The starting design is a 120-residue nanobody (VHH), modelled with all three CDRs and part of its framework against a short helical stretch and a neighbouring loop of large ribosomal subunit protein uL1. Every structure and outcome described here comes from computational prediction, and none from measurement.

Target sequence: MAIGKRLNKAREGVDREKLYPLAEAIKMVKERAKAKFDETIEVAINLGVDPRHADQMVRGVVTLPNGTGRTLRVGVFARGAKADEAKAAGADVVGAEDLVEKVQNGSIDFDRCIATPDMMPLVGRLGKVLGPRGLMPNPKIGTVTMDVTGAVKGAKGGSVEFRVEKAGILQAGVGKASFSEEKLVENIKALADAVSKAKPAGSKGTYIQRVAVSSTMGPGVKVEPGTILG

Starting nanobody: DVQLVESGGGLVQPGGSLRLSCAASGFTLSTYWTGWFRQAPGKEREFIGSIFSDDGITFYAVSEKGRFTISRDNSKNTLYLQMNSLRPEDTAVYYCAAADLRDLYEEDYWGQGTLVTVSS

Structure prediction before any mutation:
Amino acid sequence: MAIGKRLNKAREGVDREKLYPLAEAIKMVKERAKAKFDETIEVAINLGVDPRHADQMVRGVVTLPNGTGRTLRVGVFARGAKADEAKAAGADVVGAEDLVEKVQNGSIDFDRCIATPDMMPLVGRLGKVLGPRGLMPNPKIGTVTMDVTGAVKGAKGGSVEFRVEKAGILQAGVGKASFSEEKLVENIKALADAVSKAKPAGSKGTYIQRVAVSSTMGPGVKVEPGTILG
Amino acid sequence: DVQLVESGGGLVQPGGSLRLSCAASGFTLSTYWTGWFRQAPGKEREFIGSIFSDDGITFYAVSEKGRFTISRDNSKNTLYLQMNSLRPEDTAVYYCAAADLRDLYEEDYWGQGTLVTVSS
């Protein structure tokens, strides 16, 4: 398919082979985000890992200092008082066996999934459904927890989950085109710090290899990897 | 054959301590999610705490925070529940449970329970 007239125009002045400092790349992406809606700004990071090996998987959750600008639906597996706590914290879907059944039938009406530890025997049975979507709760990243209020508020308050795909690429939305350049830079640096701290022991060679930023409808801009750190 | 056998229950005075054991056979305890539950007469089964298989991360019900400690001895393939500062409302049958969270269709395993009575 031919690239549309709007996208071709947006690529003017972007050297596709040049690595730009982060701040400049963000400015370029924001200037080119001309859609009639508030476009999401995404970052892509190529990591020097093979996620098919368990000791090289990279995943986690990071709270972005300026939020994502997105409203996320949060699902919680919990019983009794913890279910009530989840609802009070703003969870969109809360349940126990009833929610397990809904998910088994293909009804996944949430973007983030939290579970109390006692629910995990049941939630574990949802691995074929939740696993490929990156929604399986995990105690290492805080999505299995007794602190349901904190987890729900964190998920709604601008936390982003990251997971490397089998090609070694990690992608995350870090804000909206309407965010200030400074806010987007802060968010990206927070993500980069979290990704760096999640470096697996089994990784070999250069860990953060390539970085790019883009908006929903705009061109990708390559970023100097060192400018997203620190 | 997977089997969980609880032991260590009995009669104890208020303020006392008791250590429950759950001996596992037929599987390696460290590869399973494991947890303790209790059920008082006429009440629903209540979660006490759990240990996850991967990194041994533990969780406790809020009501039991600071009084109960769950632990695992992999060399003896045994799960423990140390209960301190016991109260009459802790009287219940205590169960250990295990689940292989990697086996999507396997049922949970439960022990037969051990009775703890806290009374003068």

Residues are numbered sequentially along each chain, with no antibody scheme applied. On the target, the helical stretch runs from P117 to K128, and the loop contributes P139, K140, V144, T145 and M146. Nanobody residues F52 and F59 in CDR2 span the two elements, while D55 and I57 lie against the loop. In the framework, F37 meets target D118, and F47 meets target P117, D118 and M146. W33 in CDR1 sits by target P117 and P121, and CDR3 follows the helical stretch from M120 to K128.

Each mutant is built on and compared with the template, meaning the best design so far, which at first is the starting design.

The first substitution is F59D in CDR2, where the phenylalanine lies against target P117, P139, V144, T145 and M146. The mutant scores far below the template. It has no reliable bound pose, so new contacts cannot be assigned. This patch is mostly nonpolar, and an aspartate would probably cover it poorly while paying to shed its water.

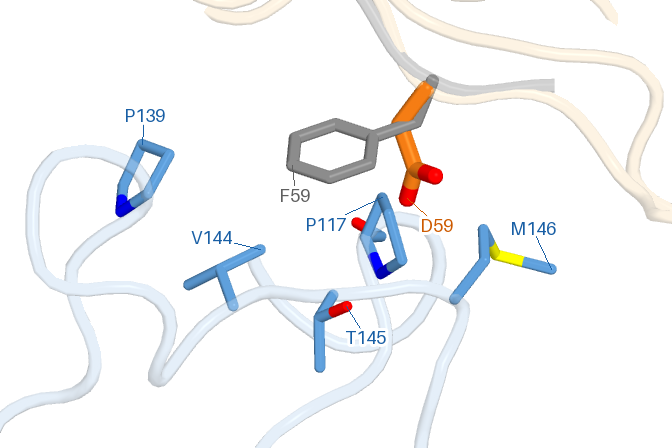
F59D laid onto the template's pose, with the old side chain in gray, the new one in orange, and target P117, P139, V144, T145 and M146 in blue. The close-ups each come from a single predicted structure, whose polar contacts are dashed; the description keeps to bonds found in a majority of the models.

W33F changes the CDR1 tryptophan that hydrogen-bonds to the backbone of target P117 and rests on P121. The result is a large predicted loss, and the nanobody cannot be placed with confidence. Phenylalanine lacks both the indole NH and part of the ring surface, and either could matter.

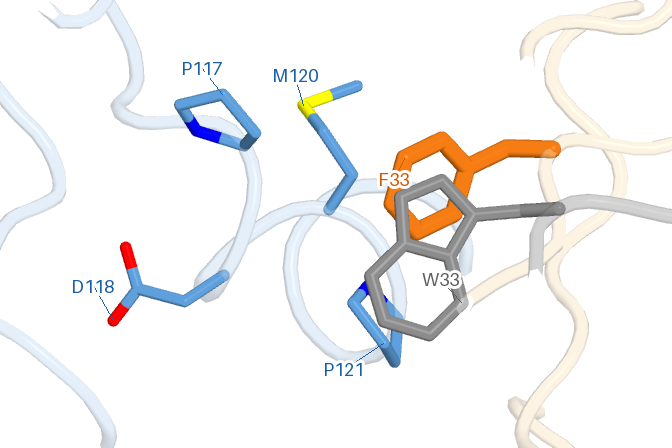
W33F with target P117, D118, M120 and P121.

F59A returns to the phenylalanine that links target P117 with the loop. Predicted affinity is much lower, again without a dependable pose. Alanine adds no charge, so losing the ring appears sufficient to explain the result at this position, including with aspartate.

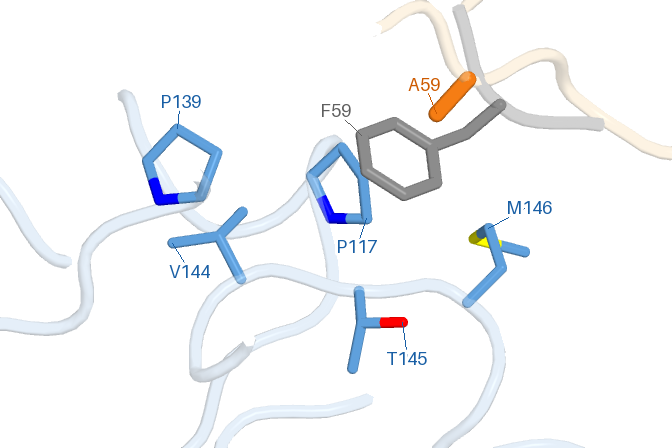
F59A with target P117, P139, V144, T145 and M146.

E106A replaces a CDR3 glutamate that makes no consistent contact with the target. This mutant is superior by the score and becomes the template. The alanine only grazes target R125, which does little to explain the gain. Removing a charge from an acidic stretch of CDR3 may help the loop settle against the target.

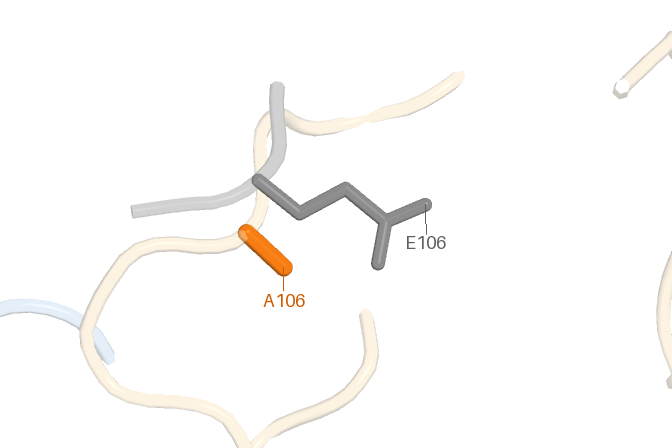
E106A in close-up, with no target residue near enough to be drawn.

With A106 in place, L101V alters the CDR3 leucine that leans on target M120. The predicted loss is large, and no trustworthy pose emerges. Valine is also hydrophobic, but it is shorter and branches next to the backbone, so it may fit against the methionine less well or distort the loop.

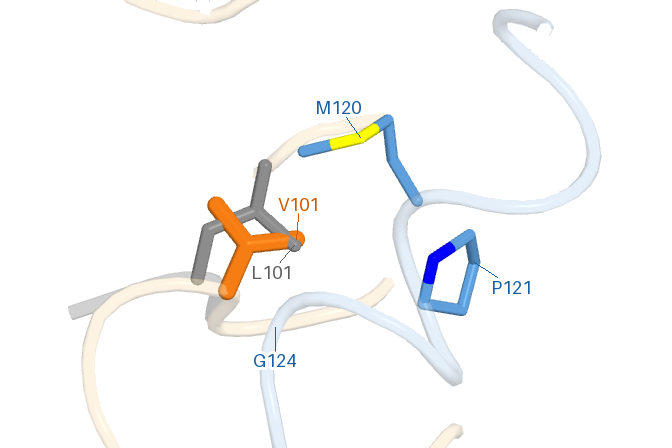
L101V laid onto the template's pose, with target M120, P121 and G124.

The next mutant combines L101E with D103R. The leucine contacts target M120, whereas the aspartate has no regular partner on the target. The pair is far inferior by the score, and its pose is uncertain. A carboxylate at a hydrophobic contact is a plausible cause, although this mutant alone cannot separate the two substitutions.

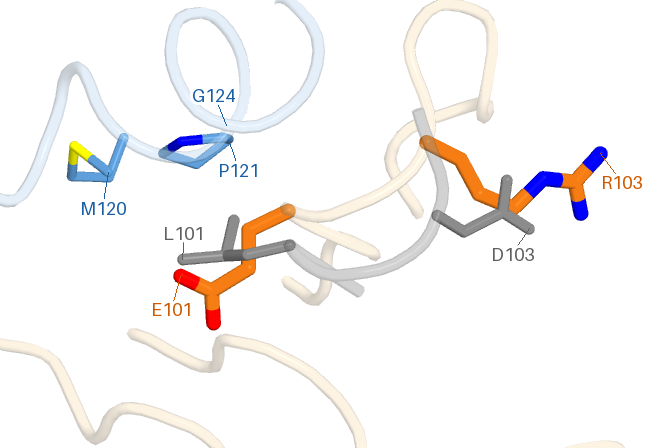
L101E and D103R with target M120, P121 and G124.

A106Y and D108K together change two residues near target R125: the alanine brushes it, and the aspartate forms a salt bridge with it. Predicted affinity falls far below that of the template. No well-defined complex is obtained. Lysine would put a positive charge beside the arginine, and tyrosine might crowd the helix, so either or both could be responsible.

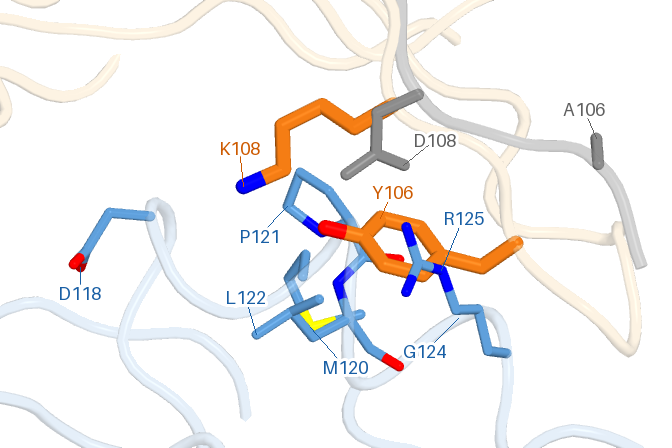
A106Y and D108K laid onto the template's pose, with target D118, M120, P121, L122, G124 and R125.

L101E is then made alone, replacing the leucine at target M120 and leaving D103 as it is. It scores far below the template and gives no reliable pose. L101E therefore causes a large loss without D103R, probably because a charged side chain is a poor partner for the methionine.

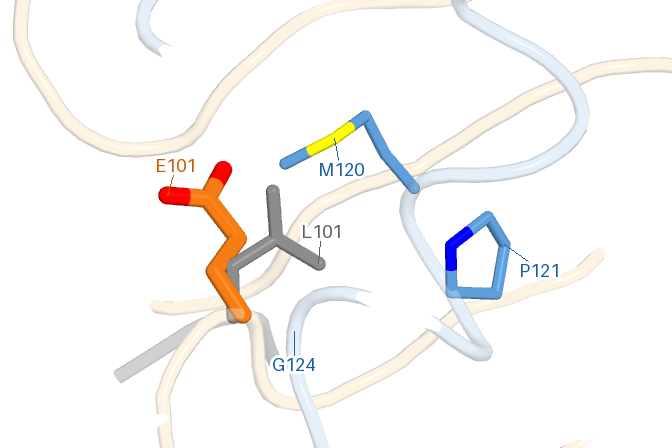
L101E with target M120, P121 and G124.

A99V enlarges the CDR3 alanine that sits on target P121. It brings a predicted gain, and the template now carries A99V and E106A. The valine keeps P121 and also reaches target G124. Elsewhere, W33 gains contact with target M120, F37 meets target P121, and L104 forms a main-chain hydrogen bond with target K128. In exchange, W33 loses its hydrogen bond to target P117, F52 its contact with that proline, and I57 a contact with target K140. The added methyl groups probably fill space beside the helix and shift how the nanobody sits.

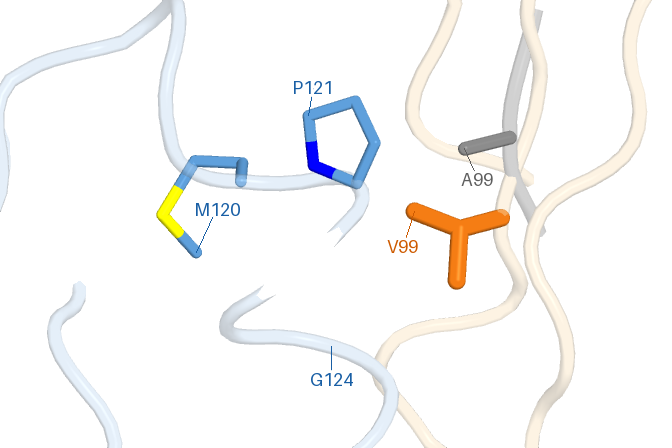
A99V with target M120, P121 and G124.

D103R and Y105I are made together on this template, in which the aspartate lightly touches target G124 and the tyrosine lies against target K128. Predicted affinity is higher, and both substitutions are carried forward. R103 still only skims G124, and I105 keeps the contact with K128, so the visible changes lie in other residues. Main-chain hydrogen bonds form between L104 and target G127 and between A106 and target G124. The packing of L104 moves from target G127 to K128, while F37 loses target P121 and V99 loses target G124. The pair may help CDR3 align its backbone with the target's, but neither substitution can be credited separately.

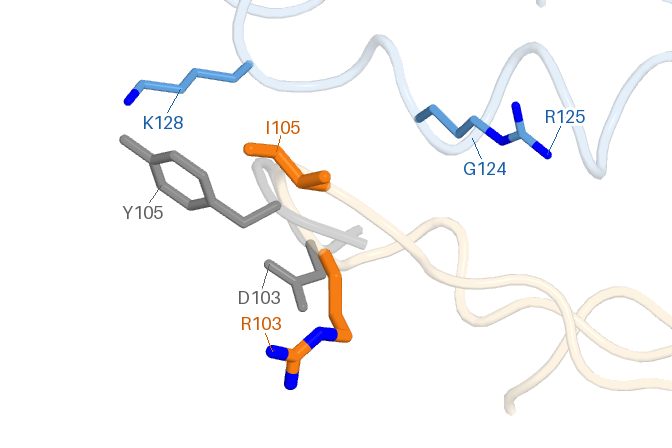
Y105I and D103R with target G124, R125 and K128.

L101I exchanges the leucine at target M120 for its isomer. The mutant is far inferior by the score. Isoleucine still touches M120, so the contacts do not explain the loss. Like valine, it branches at the beta carbon, which suggests that side-chain shape matters here as well as hydrophobicity.

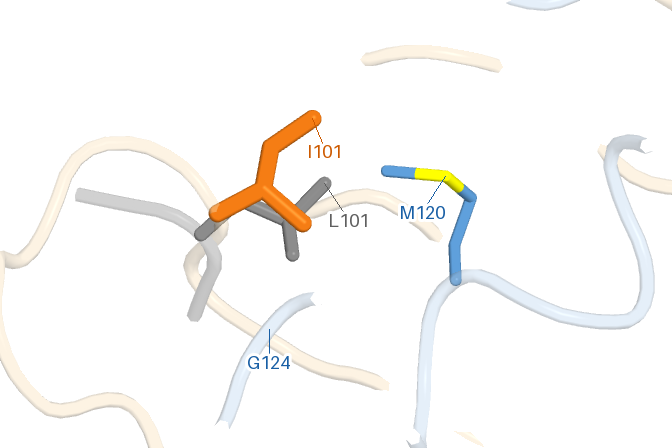
L101I with target M120 and G124.

W33F is now made on the current template, where the tryptophan rests on target M120 and P121. Predicted affinity is lower, though the drop is smaller than it was from the starting design. The phenylalanine contacts target P117, M120 and P121, and I57 regains target K140. Because this template already lacks the hydrogen bond to P117, the larger ring surface of tryptophan is the likelier explanation for its advantage in both backgrounds.

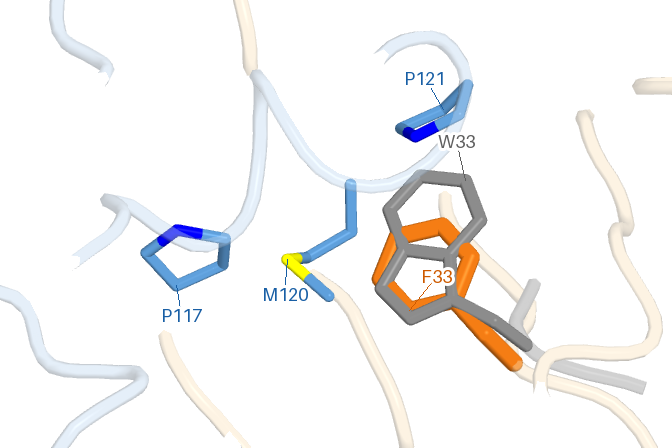
W33F with target P117, M120 and P121.

V99F puts an aromatic ring in place of the valine on target P121. A large predicted loss follows, with no confidently modelled complex. Since valine scores above both alanine and phenylalanine, the space here probably suits a side chain of modest size.

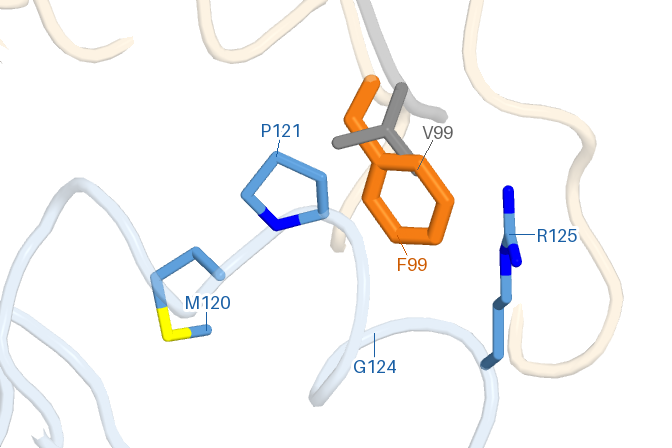
V99F with target M120, P121, G124 and R125.

D108Y replaces the aspartate that touches target P121 and pairs with target R125. The mutant scores far below the template, and its placement is unresolved. Tyrosine cannot make the salt bridge and is much bulkier. The result agrees with the earlier mutant containing D108K, although neither separates charge from size.

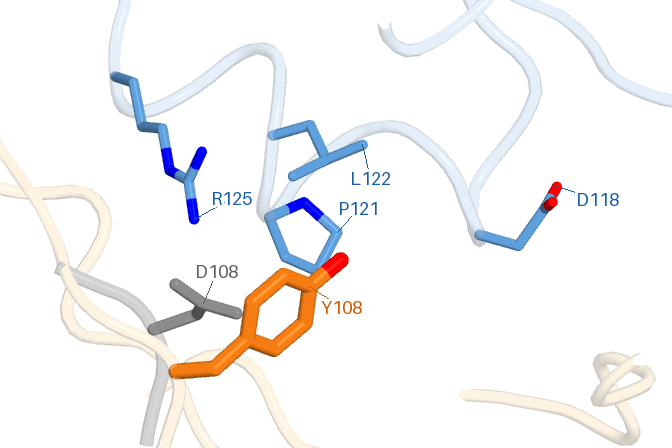
D108Y with target D118, P121, L122 and R125.

The best design of the series carries A99V, D103R, Y105I and E106A, all in CDR3. It scores far above the starting design, and its interface is predicted with confidence.

Final nanobody: DVQLVESGGGLVQPGGSLRLSCAASGFTLSTYWTGWFRQAPGKEREFIGSIFSDDGITFYAVSEKGRFTISRDNSKNTLYLQMNSLRPEDTAVYYCAAVDLRRLIAEDYWGQGTLVTVSS

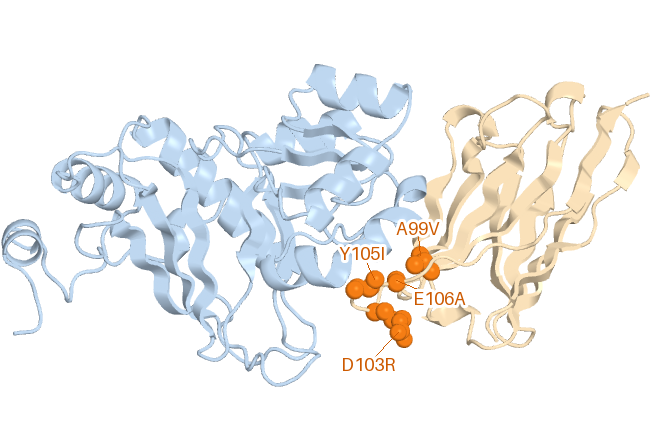
The whole final complex, with the target in pale blue, the nanobody in pale orange, and the side chains that differ from the start as orange spheres.

The predictions favor a binder that covers this target's prolines and methionines with aromatic side chains. Nanobody position 59 prefers phenylalanine, spanning target P117 and the loop, over a small or acidic residue. Position 33 prefers tryptophan to phenylalanine against target M120 and P121. F37, F47, F52 and I57 complete this face, but they are never varied, so their preferences are unknown.

In CDR3, the predictions favor a close fit to the helical stretch: valine at 99 over target P121, leucine at 101 against target M120, and aspartate at 108 paired with target R125. Alanine is preferred to glutamate at 106. R103 and I105 are favored as a pair, in a loop where L104 and A106 make main-chain hydrogen bonds to target G124, G127 and K128. The changes to avoid are a large ring at 99, beta branching or a negative charge at 101, and exchanging the aspartate at 108 for a bulky residue that cannot pair with the target's arginine.